The target is a phage envelope protein from bacteria, or possibly one domain of it.

Target sequence: MFTVDQIEQAHSKVKSGADFPKYIAEIRQMGVTAFEIWVKDGHTIYFGEDGFQAKSLPQYDALVINDECDRKRFIHYLKIHQQGQTDFYTFCYHCAETGIEKWFVSLDDMLCFYFDKASIEVLEERIPH

The site comprises two helical stretches, K72 to Q83 and Y89 to E97, the G84 to D87 loop between them, and a few other loop residues, including K15. The binder was an antibody Fv.

Starting design: VH: QVQLVQSGAEVKKPGSSVKVSCKASGYTVTEIAIHWVRQAPGQGLEWMGWIDLEYGVAQYNEKFKGRVTITADKSTSTAYMELSSLRSEDTAVYYCARAKRLLFYWGQGTTVTVSS VL: DIQMTQSPSSLSASVGDRVTITCKASQNIYNSLAWYQQKPGKAPKSLISSASKLQSGVPSRFSGSGSGTDFTLTISSLQPEDFATYFCQQYSYPPYTFGQGTKVEIK

In silico complex, binder last:
């Protein structure tokens, strides 16, 4: 029911952290229930009801994901990224180095889950709303 | 807030190396990434690379790969940038900076002059 | 590498003038653009993030606009302390790159 172009247009309106809840509300109204970001190339898969999916284009040339997960180092990189010390690509590069393959955001639960290459949950966070 | 204080000005001959220090102080310094940016006289700014002070892992602008080495000493909260095989066009002010909310907050700068 | 091209390289203006500086990226950087002010002998100072978000303590006469590849910094009524060099910077993808700068001089 929604397209990647519609979601990206909504995202383009976000100028600060104060706009983020409005963006989330907007894409939820489009029918987005969750999305996941794949570290390999930065593409996002958006999920809707009844198995609907839409997939973004890759954002960068493929990264190699480390087979071994380093949870402590990953948590450090996540913290500095959340403080705005790193851009999106650099964060994904850090995810790759520490063995994180993807993260999944549930908009219904407002939770974010980080997974290694074996699909084992490494970290769960509550998304502020 | 974090303060960044850099080492003093240097005059170097072509072919030599320079090592500039950047000491971070203040709250949460162990969670700081330090970037290096240079500015030649009358020129724009040029990002050289960065390092994470906690784990000491550096990333480089490929333009400088092979000539720049960025290191950190966690015990003193100090980052270092060493540029080797200096040329006259390396004459510049070298800044360290930290990013917060994707904006740079800069040290005072270190002037490096490369002359014969 | 993403090239950032500013226009003009320099301009002369009087106090009270409206000043417009443009910045063009060689590829889409979305809104990942910052503006800095630099005075002679000083480190750059951040003005604007995310193309249009004014930083704390920066006067409201400064504004930023644009997305994608074309961006603008505007000073609505130039003040004596605004005579400086202005840089744009992309932070969408490393290496982070800067525009060549625009020197705003007193007329």
């Amino acid at each position: 029911m929604f397209t990647v172009d519609q979601i990206e247009q909504a995202h383009s309106k976000v100028k600060s952290g104060a706009d983020f809840p409005k963006y989330i509300a907007e894409i939820r109204q489009m029918g987005v229930t969750a999305f996941e970001i794949w570290v390999k190339d930065g593409h996002t898969i958006y999920f809707g009801e009844d198995g609907f999916q839409a997939k973004s284009l890759p954002q960068y040339d493929a990264l190699v994901i480390n087979d071994e997960c380093d949870r402590k180092r990953f948590i450090h990189y996540l913290k500095i990224h959340q403080q705005g010390q790193t851009d999106f690509y650099t964060f994904c590069y850090h995810c790759a180095e520490t063995g994180i393959e993807k993260w999944f955001v549930s908009l219904d639960d407002m939770l974010c889950f980080y997974f290694d290459k074996a699909s084992i949950e490494v970290l769960e966070e509550r998304i502020p709303h | 807030q974090v303060q960044l204080v850099q080492s003093g000005a240097e005059v170097k001959k072509p072919g030599s190396s320079v090592k500039v220090s950047c000491k971070a102080s203040g709250y949460t310094v162990t969670e700081i990434a330090i970037h290096w940016v240079r500015q030649a006289p009358g020129q724009g700014l040029e990002w050289m690379g960065w390092i994470d002070l906690e784990y000491g892992v550096a990333q480089y602008n490929e333009k400088f790969k092979g000539r720049v080495t960025i290191t950190a000493d966690k015990s003193t909260s100090t980052a270092y940038m060493e540029l080797s095989s200096l040329r006259s066009e390396d004459t510049a002010v070298y800044y360290c900076a930290r990013a917060k909310r994707l904006l740079f907050y800069w040290g005072q700068g270190t002037t490096v002059t490369v002359s014969s | 590498d993403i090239q950032m091209t500013q226009s003009p390289s320099s301009l002369s203006a009087s106090v009270g003038d409206r000043v417009t500086i443009t910045c063009k990226a060689s590829q889409n950087i979305y809104n990942s653009l910052a503006w800095y002010q630099q005075k002679p002998g000083k480190a750059p100072k951040s003005l604007i993030s995310s193309a249009s978000k004014l930083q704390s303590g920066v006067p409201s006469r400064f504004s930023g606009s644009g997305s994608g590849t074309d961006f603008t910094l505007t000073i609505s009524s130039l003040q004596p302390e605004d005579f400086a060099t202005y840089f744009c910077q992309q932070y969408s993808y490393p290496p982070y790159t800067f525009g060549q700068g625009t020197k705003v001089e007193i007329k």

Binder residues carry the prefix H: (heavy chain) or L: (light chain), and target residues have none, so H76 is a target histidine. Numbering is sequential along each chain. Nothing here was measured; all structures and outcomes are computed predictions.

## Variant 1: H:E54S

H:E54S shortened a CDR-H2 glutamate that rested against H76. In the predictions, it appeared to compromise binding severely, and the starting design remained the running best. The variant could not be placed reliably on the target. Serine may have lacked the reach or charge to engage the histidine.

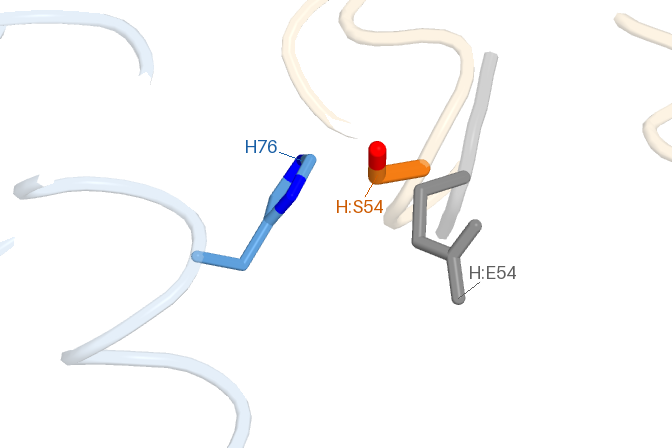
H:E54S laid onto the earlier pose near H76, with the old side chain gray, the new one orange and target residues blue. Each close-up shows one of several predicted models, with close polar atoms joined by dashes; the text follows the consensus of the predictions, so the two can differ.

## Variant 2: H:A99K

H:A99K put lysine in place of a CDR-H3 alanine lying against Q85. This seemed to hurt predicted binding badly, and it was discarded. No dependable pose emerged, but a long, charged side chain probably did not fit so close to the target loop.

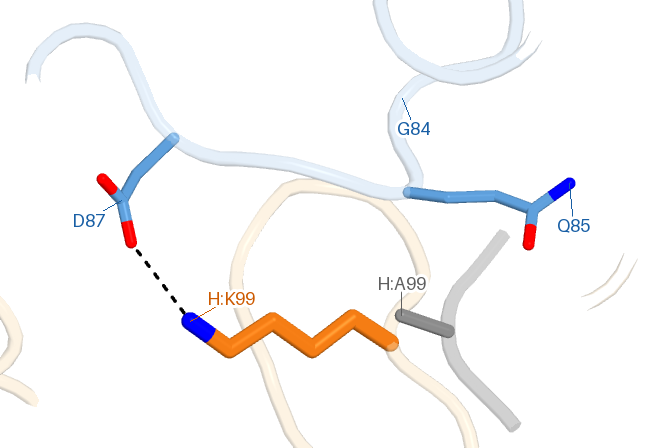
H:A99K beside G84, Q85 and D87.

## Variant 3: L:Y91F

L:Y91F removed the hydroxyl from a CDR-L3 tyrosine that only grazed D87. Built from the running best, the variant was predicted to be the stronger binder and took its place. The phenylalanine packed against Q85, suggesting that the ring settled more easily without a polar tip to accommodate.

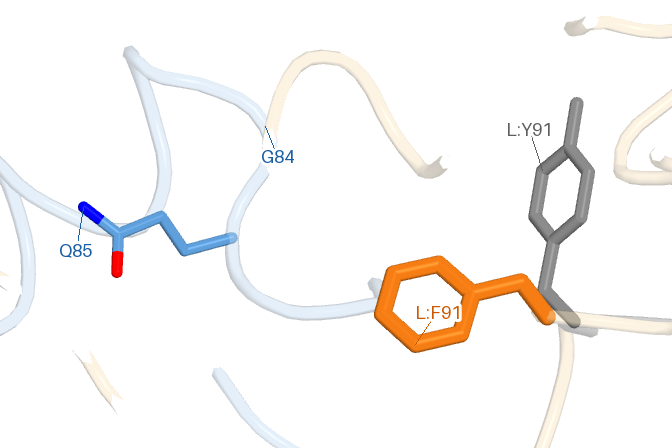
L:Y91F with G84 and Q85.

## Variant 4: H:V57L

H:V57L enlarged a CDR-H2 valine that brushed R73 and Y77. Set against the running best, the variant was modelled as an equivalent binder and was not kept. Leucine reached Y77 and Y93, while H:D52 gained packing and a hydrogen bond with Y77. These added contacts did not explain the unchanged outcome.

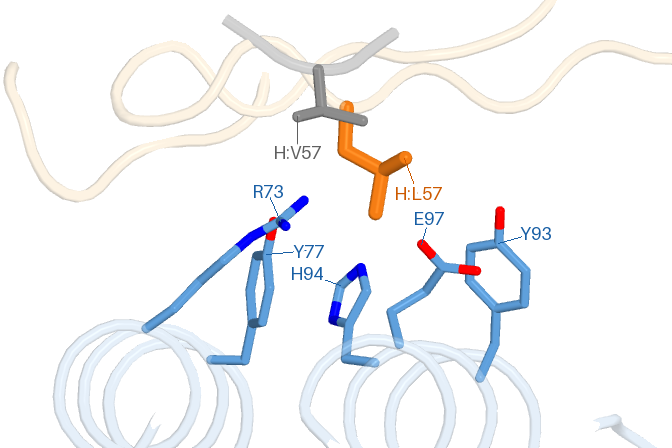
H:V57L among R73, Y77, Y93, H94 and E97.

## Variant 5: H:A99S

H:A99S added a hydroxyl to the CDR-H3 alanine touching Q85. Predicted affinity came out even with the running best, so alanine stayed. Serine kept the packing and hydrogen-bonded to the Q85 backbone. It was apparently small enough to fit, though the bond may only have repaid the cost of removing water from the hydroxyl.

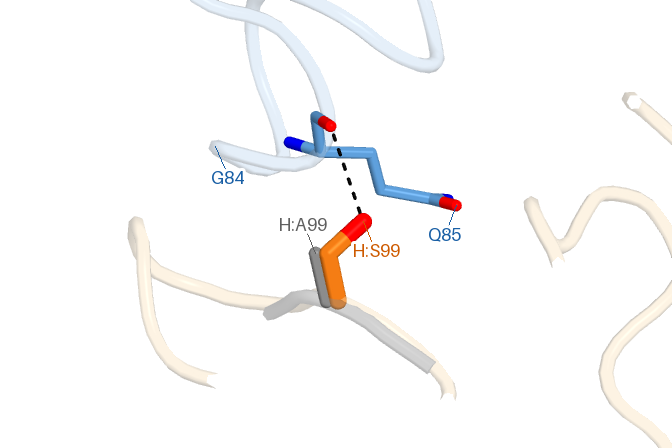
H:A99S next to G84 and Q85.

## Variant 6: H:E31D

H:E31D shortened a CDR-H1 glutamate that packed and formed a salt bridge with K79, while its backbone hydrogen-bonded to Q85. Computed binding was preserved, and the running best stood. Aspartate kept these interactions and added packing and a hydrogen bond with H76. Either acid seemed able to partner the lysine.

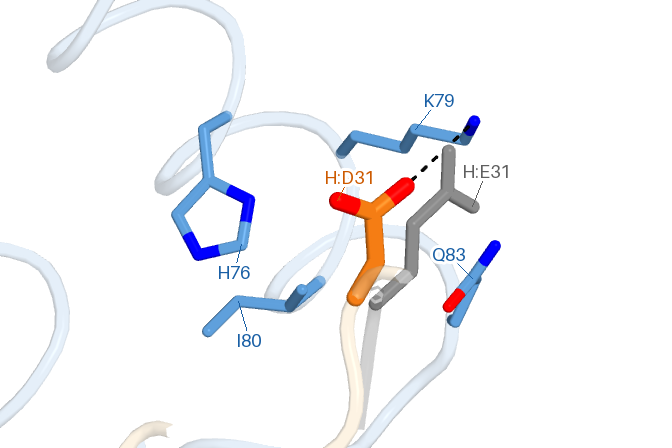
H:E31D with H76, K79, I80 and Q83.

## Variant 7: H:Y55F

H:Y55F took the hydroxyl off a CDR-H2 tyrosine lying against R73 and H76. In the modelling it appeared neutral, and tyrosine was retained. Phenylalanine made the same contacts, so the ring probably did the work here.

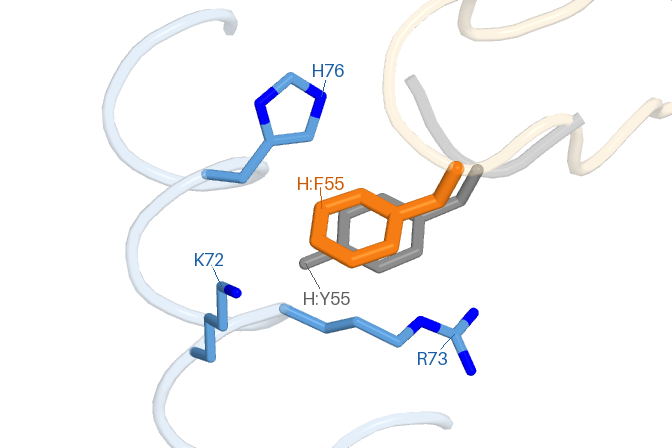
H:Y55F near K72, R73 and H76.

## Variant 8: H:A33L

H:A33L extended a CDR-H1 alanine whose backbone hydrogen-bonded to Q85. This seemed to help predicted binding, and it joined L:Y91F in the running best. Leucine kept that bond and reached I80; elsewhere, H:D52 gained a hydrogen bond to Y77 and L:F91 met T86. A medium-sized hydrophobic side chain likely filled spare room beside the isoleucine, shielding nonpolar surface from water.

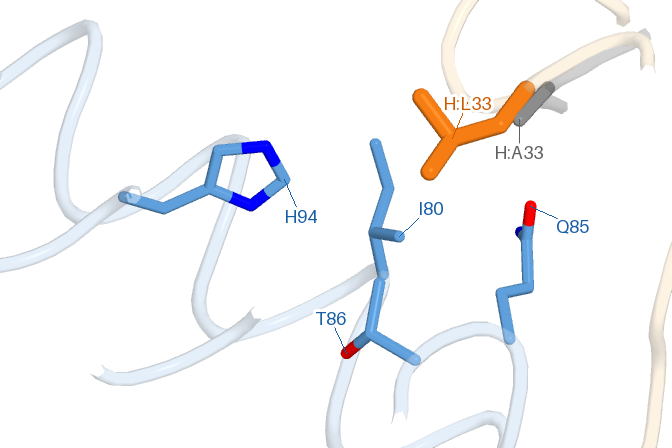
H:A33L among I80, Q85, T86 and H94.

## Variant 9: H:R101F

H:R101F replaced a CDR-H3 arginine whose backbone hydrogen-bonded to the backbones of Q83 and G84. The variant was predicted to bind neither more strongly nor more weakly than the running best, and was set aside. Both bonds survived, although L:F91 lost touch with T86. Contacts made through the main chain can tolerate very different side chains, which plausibly happened here.

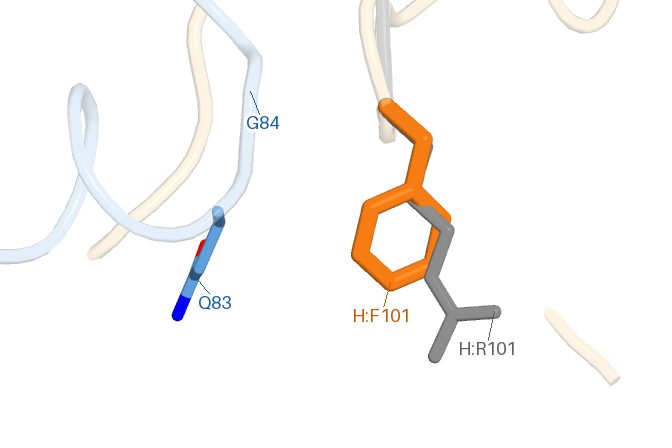
H:R101F beside Q83 and G84.

## Variant 10: L:Y96R

L:Y96R exchanged a CDR-L3 tyrosine that leaned on D87 and hydrogen-bonded to D87 and T90. Set against the running best, the variant was a far weaker binder in the predictions and was dropped. Its placement was too uncertain to read contacts from. Although arginine can pair with aspartate, its length and charge may have been ill suited to a space shaped around a ring.

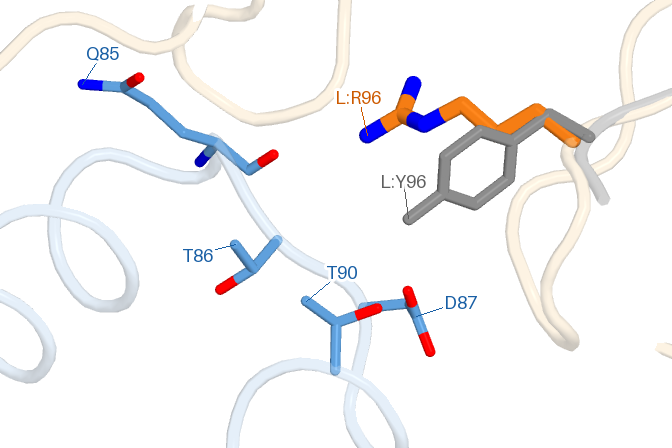
L:Y96R laid onto the earlier pose, with Q85, T86, D87 and T90.

## Variant 11: H:L102V

H:L102V shortened a CDR-H3 leucine that packed against G84 and shared a backbone hydrogen bond with it. Predicted affinity came out behind the running best, so leucine stayed. Valine kept the bond but lost the packing, and H:R101 lost its own bond to G84, although H:W50 gained contact with T90. A shorter side chain, branching nearer the backbone, may have unsettled the pairing of the two loops.

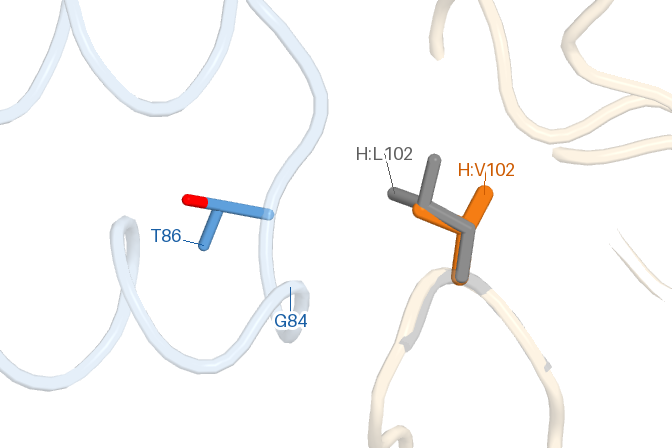
H:L102V with G84 and T86.

## Variant 12: H:L33W

H:L33W placed tryptophan where the CDR-H1 leucine touched I80 and bonded through its backbone to Q85. Modelled binding was greatly impaired, and leucine was retained. Tryptophan kept those contacts and added Y77 and H94. However, H:W50 traded H94 for T86 and T90, and H:D52 lost its hydrogen bond to Y77. The bulky ring probably made its new contacts by displacing its neighbours.

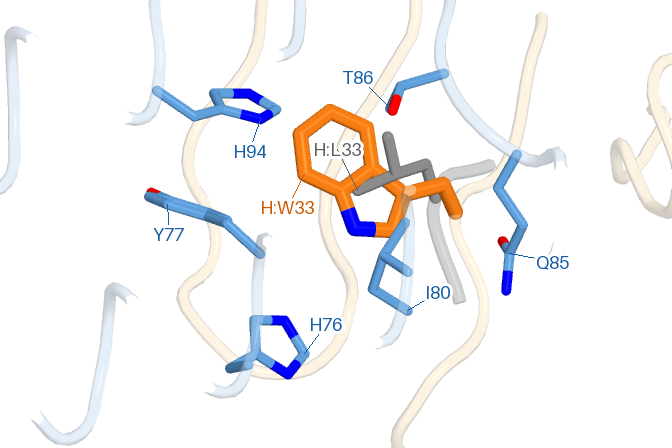
H:L33W among H76, Y77, I80, Q85, T86 and H94.

## Variant 13: H:D52L

H:D52L put leucine in place of a CDR-H2 aspartate that packed against H76 and hydrogen-bonded to H76 and Y77. In the calculations it appeared to compromise binding heavily, and it was rejected. Leucine merely rested on Y77. Its side chain cannot accept hydrogen bonds, so it likely left the target's polar groups without a partner.

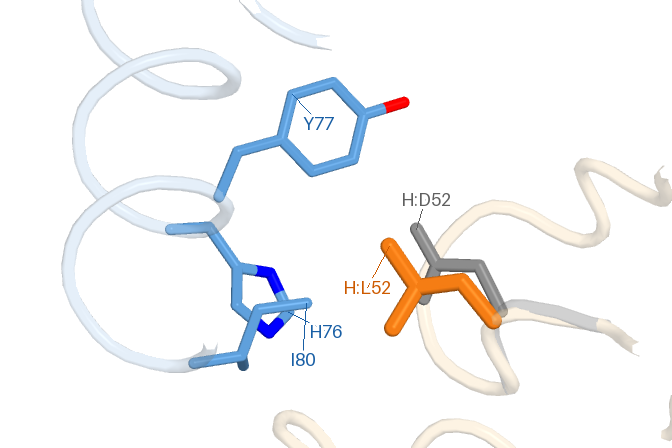
H:D52L near H76, Y77 and I80.

## Variant 14: H:I32V

H:I32V trimmed a CDR-H1 isoleucine in marginal contact with I80 and Q85. Predicted binding seemed unaffected, and the running best was unchanged. Valine just skimmed Q85, and L:N31 lost a hydrogen bond to the K15 backbone. Neither that bond nor the extra methyl group appeared to contribute much.

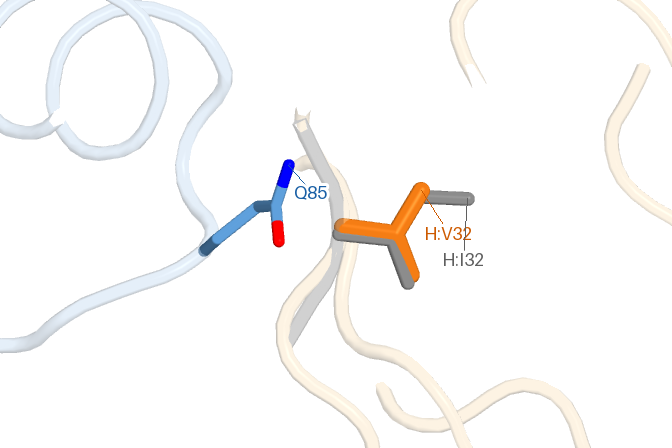
H:I32V beside Q85.

## Variant 15: L:Y96F

L:Y96F removed the hydroxyl from the CDR-L3 tyrosine that packed against D87 and bonded to D87 and T90. Built from the running best, the variant was computed to bind no better and no worse, and was not adopted. Phenylalanine only grazed T90, and the contacts of L:N31 with K15 and L:F91 with T86 disappeared. New packing, of H:L102 against T86 and D87 and of H:E31 against H76, may have compensated. Lost hydrogen bonds alone therefore seemed unlikely to explain the arginine result.

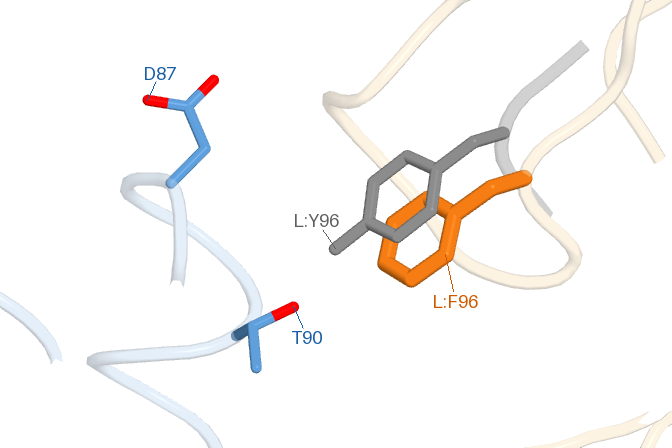
L:Y96F with D87 and T90.

## Variant 16: H:V57L

H:V57L again enlarged the CDR-H2 valine that lightly touched R73 and Y77, now with H:A33L present. Set against the running best, the variant was a stronger predicted binder and was carried forward. Leucine now lay against Y93 and E97, while H:L33 gained H94 and H:W50 gained T90 and Y93. Only H:A33L separated this design from variant 4, suggesting that the two leucines worked together to seat the heavy chain on this helix.

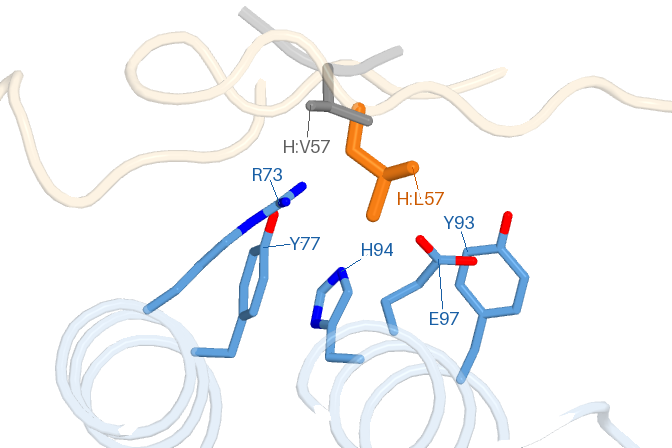
H:V57L with R73, Y77, Y93, H94 and E97.

## The final design and what the target wants

The overall best was L:Y91F + H:A33L + H:V57L, predicted to bind far better than the starting design.

Final design: VH: QVQLVQSGAEVKKPGSSVKVSCKASGYTVTEILIHWVRQAPGQGLEWMGWIDLEYGLAQYNEKFKGRVTITADKSTSTAYMELSSLRSEDTAVYYCARAKRLLFYWGQGTTVTVSS VL: DIQMTQSPSSLSASVGDRVTITCKASQNIYNSLAWYQQKPGKAPKSLISSASKLQSGVPSRFSGSGSGTDFTLTISSLQPEDFATYFCQQFSYPPYTFGQGTKVEIK

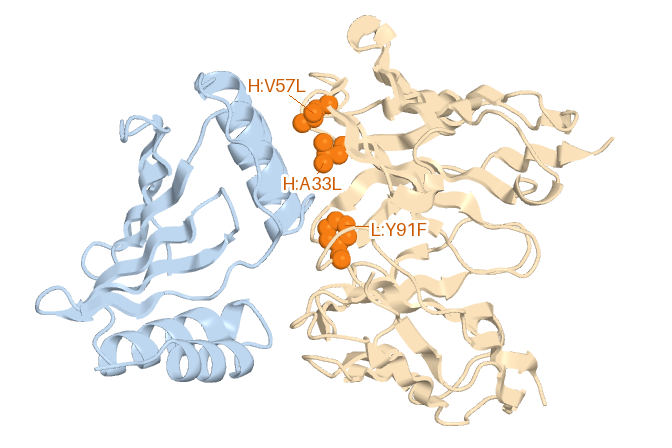
The whole final complex, with the target pale blue, the binder pale orange and the side chains that differ from the start as orange spheres.

The predictions favored polar anchors surrounded by moderately sized hydrophobic residues. Along the first helix, that meant aspartate at H:52 to bond with H76 and Y77, glutamate rather than serine at H:54, and leucine at H:33 against I80. Either acid served at H:31 opposite K79, and either tyrosine or phenylalanine at H:55. On the second helix, leucine at H:57 was favored once H:L33 was present. H:W50, L:Y93 and L:P94 also covered this helix but were never varied.

At the connecting loop, the predictions favored a small residue at H:99, backbone pairing through H:101 and H:102, leucine at H:102, phenylalanine at L:91 and an aromatic ring at L:96. They argued against long, positively charged side chains at H:99 or L:96, tryptophan at H:33, valine at H:102, and leucine in place of the aspartate at H:52.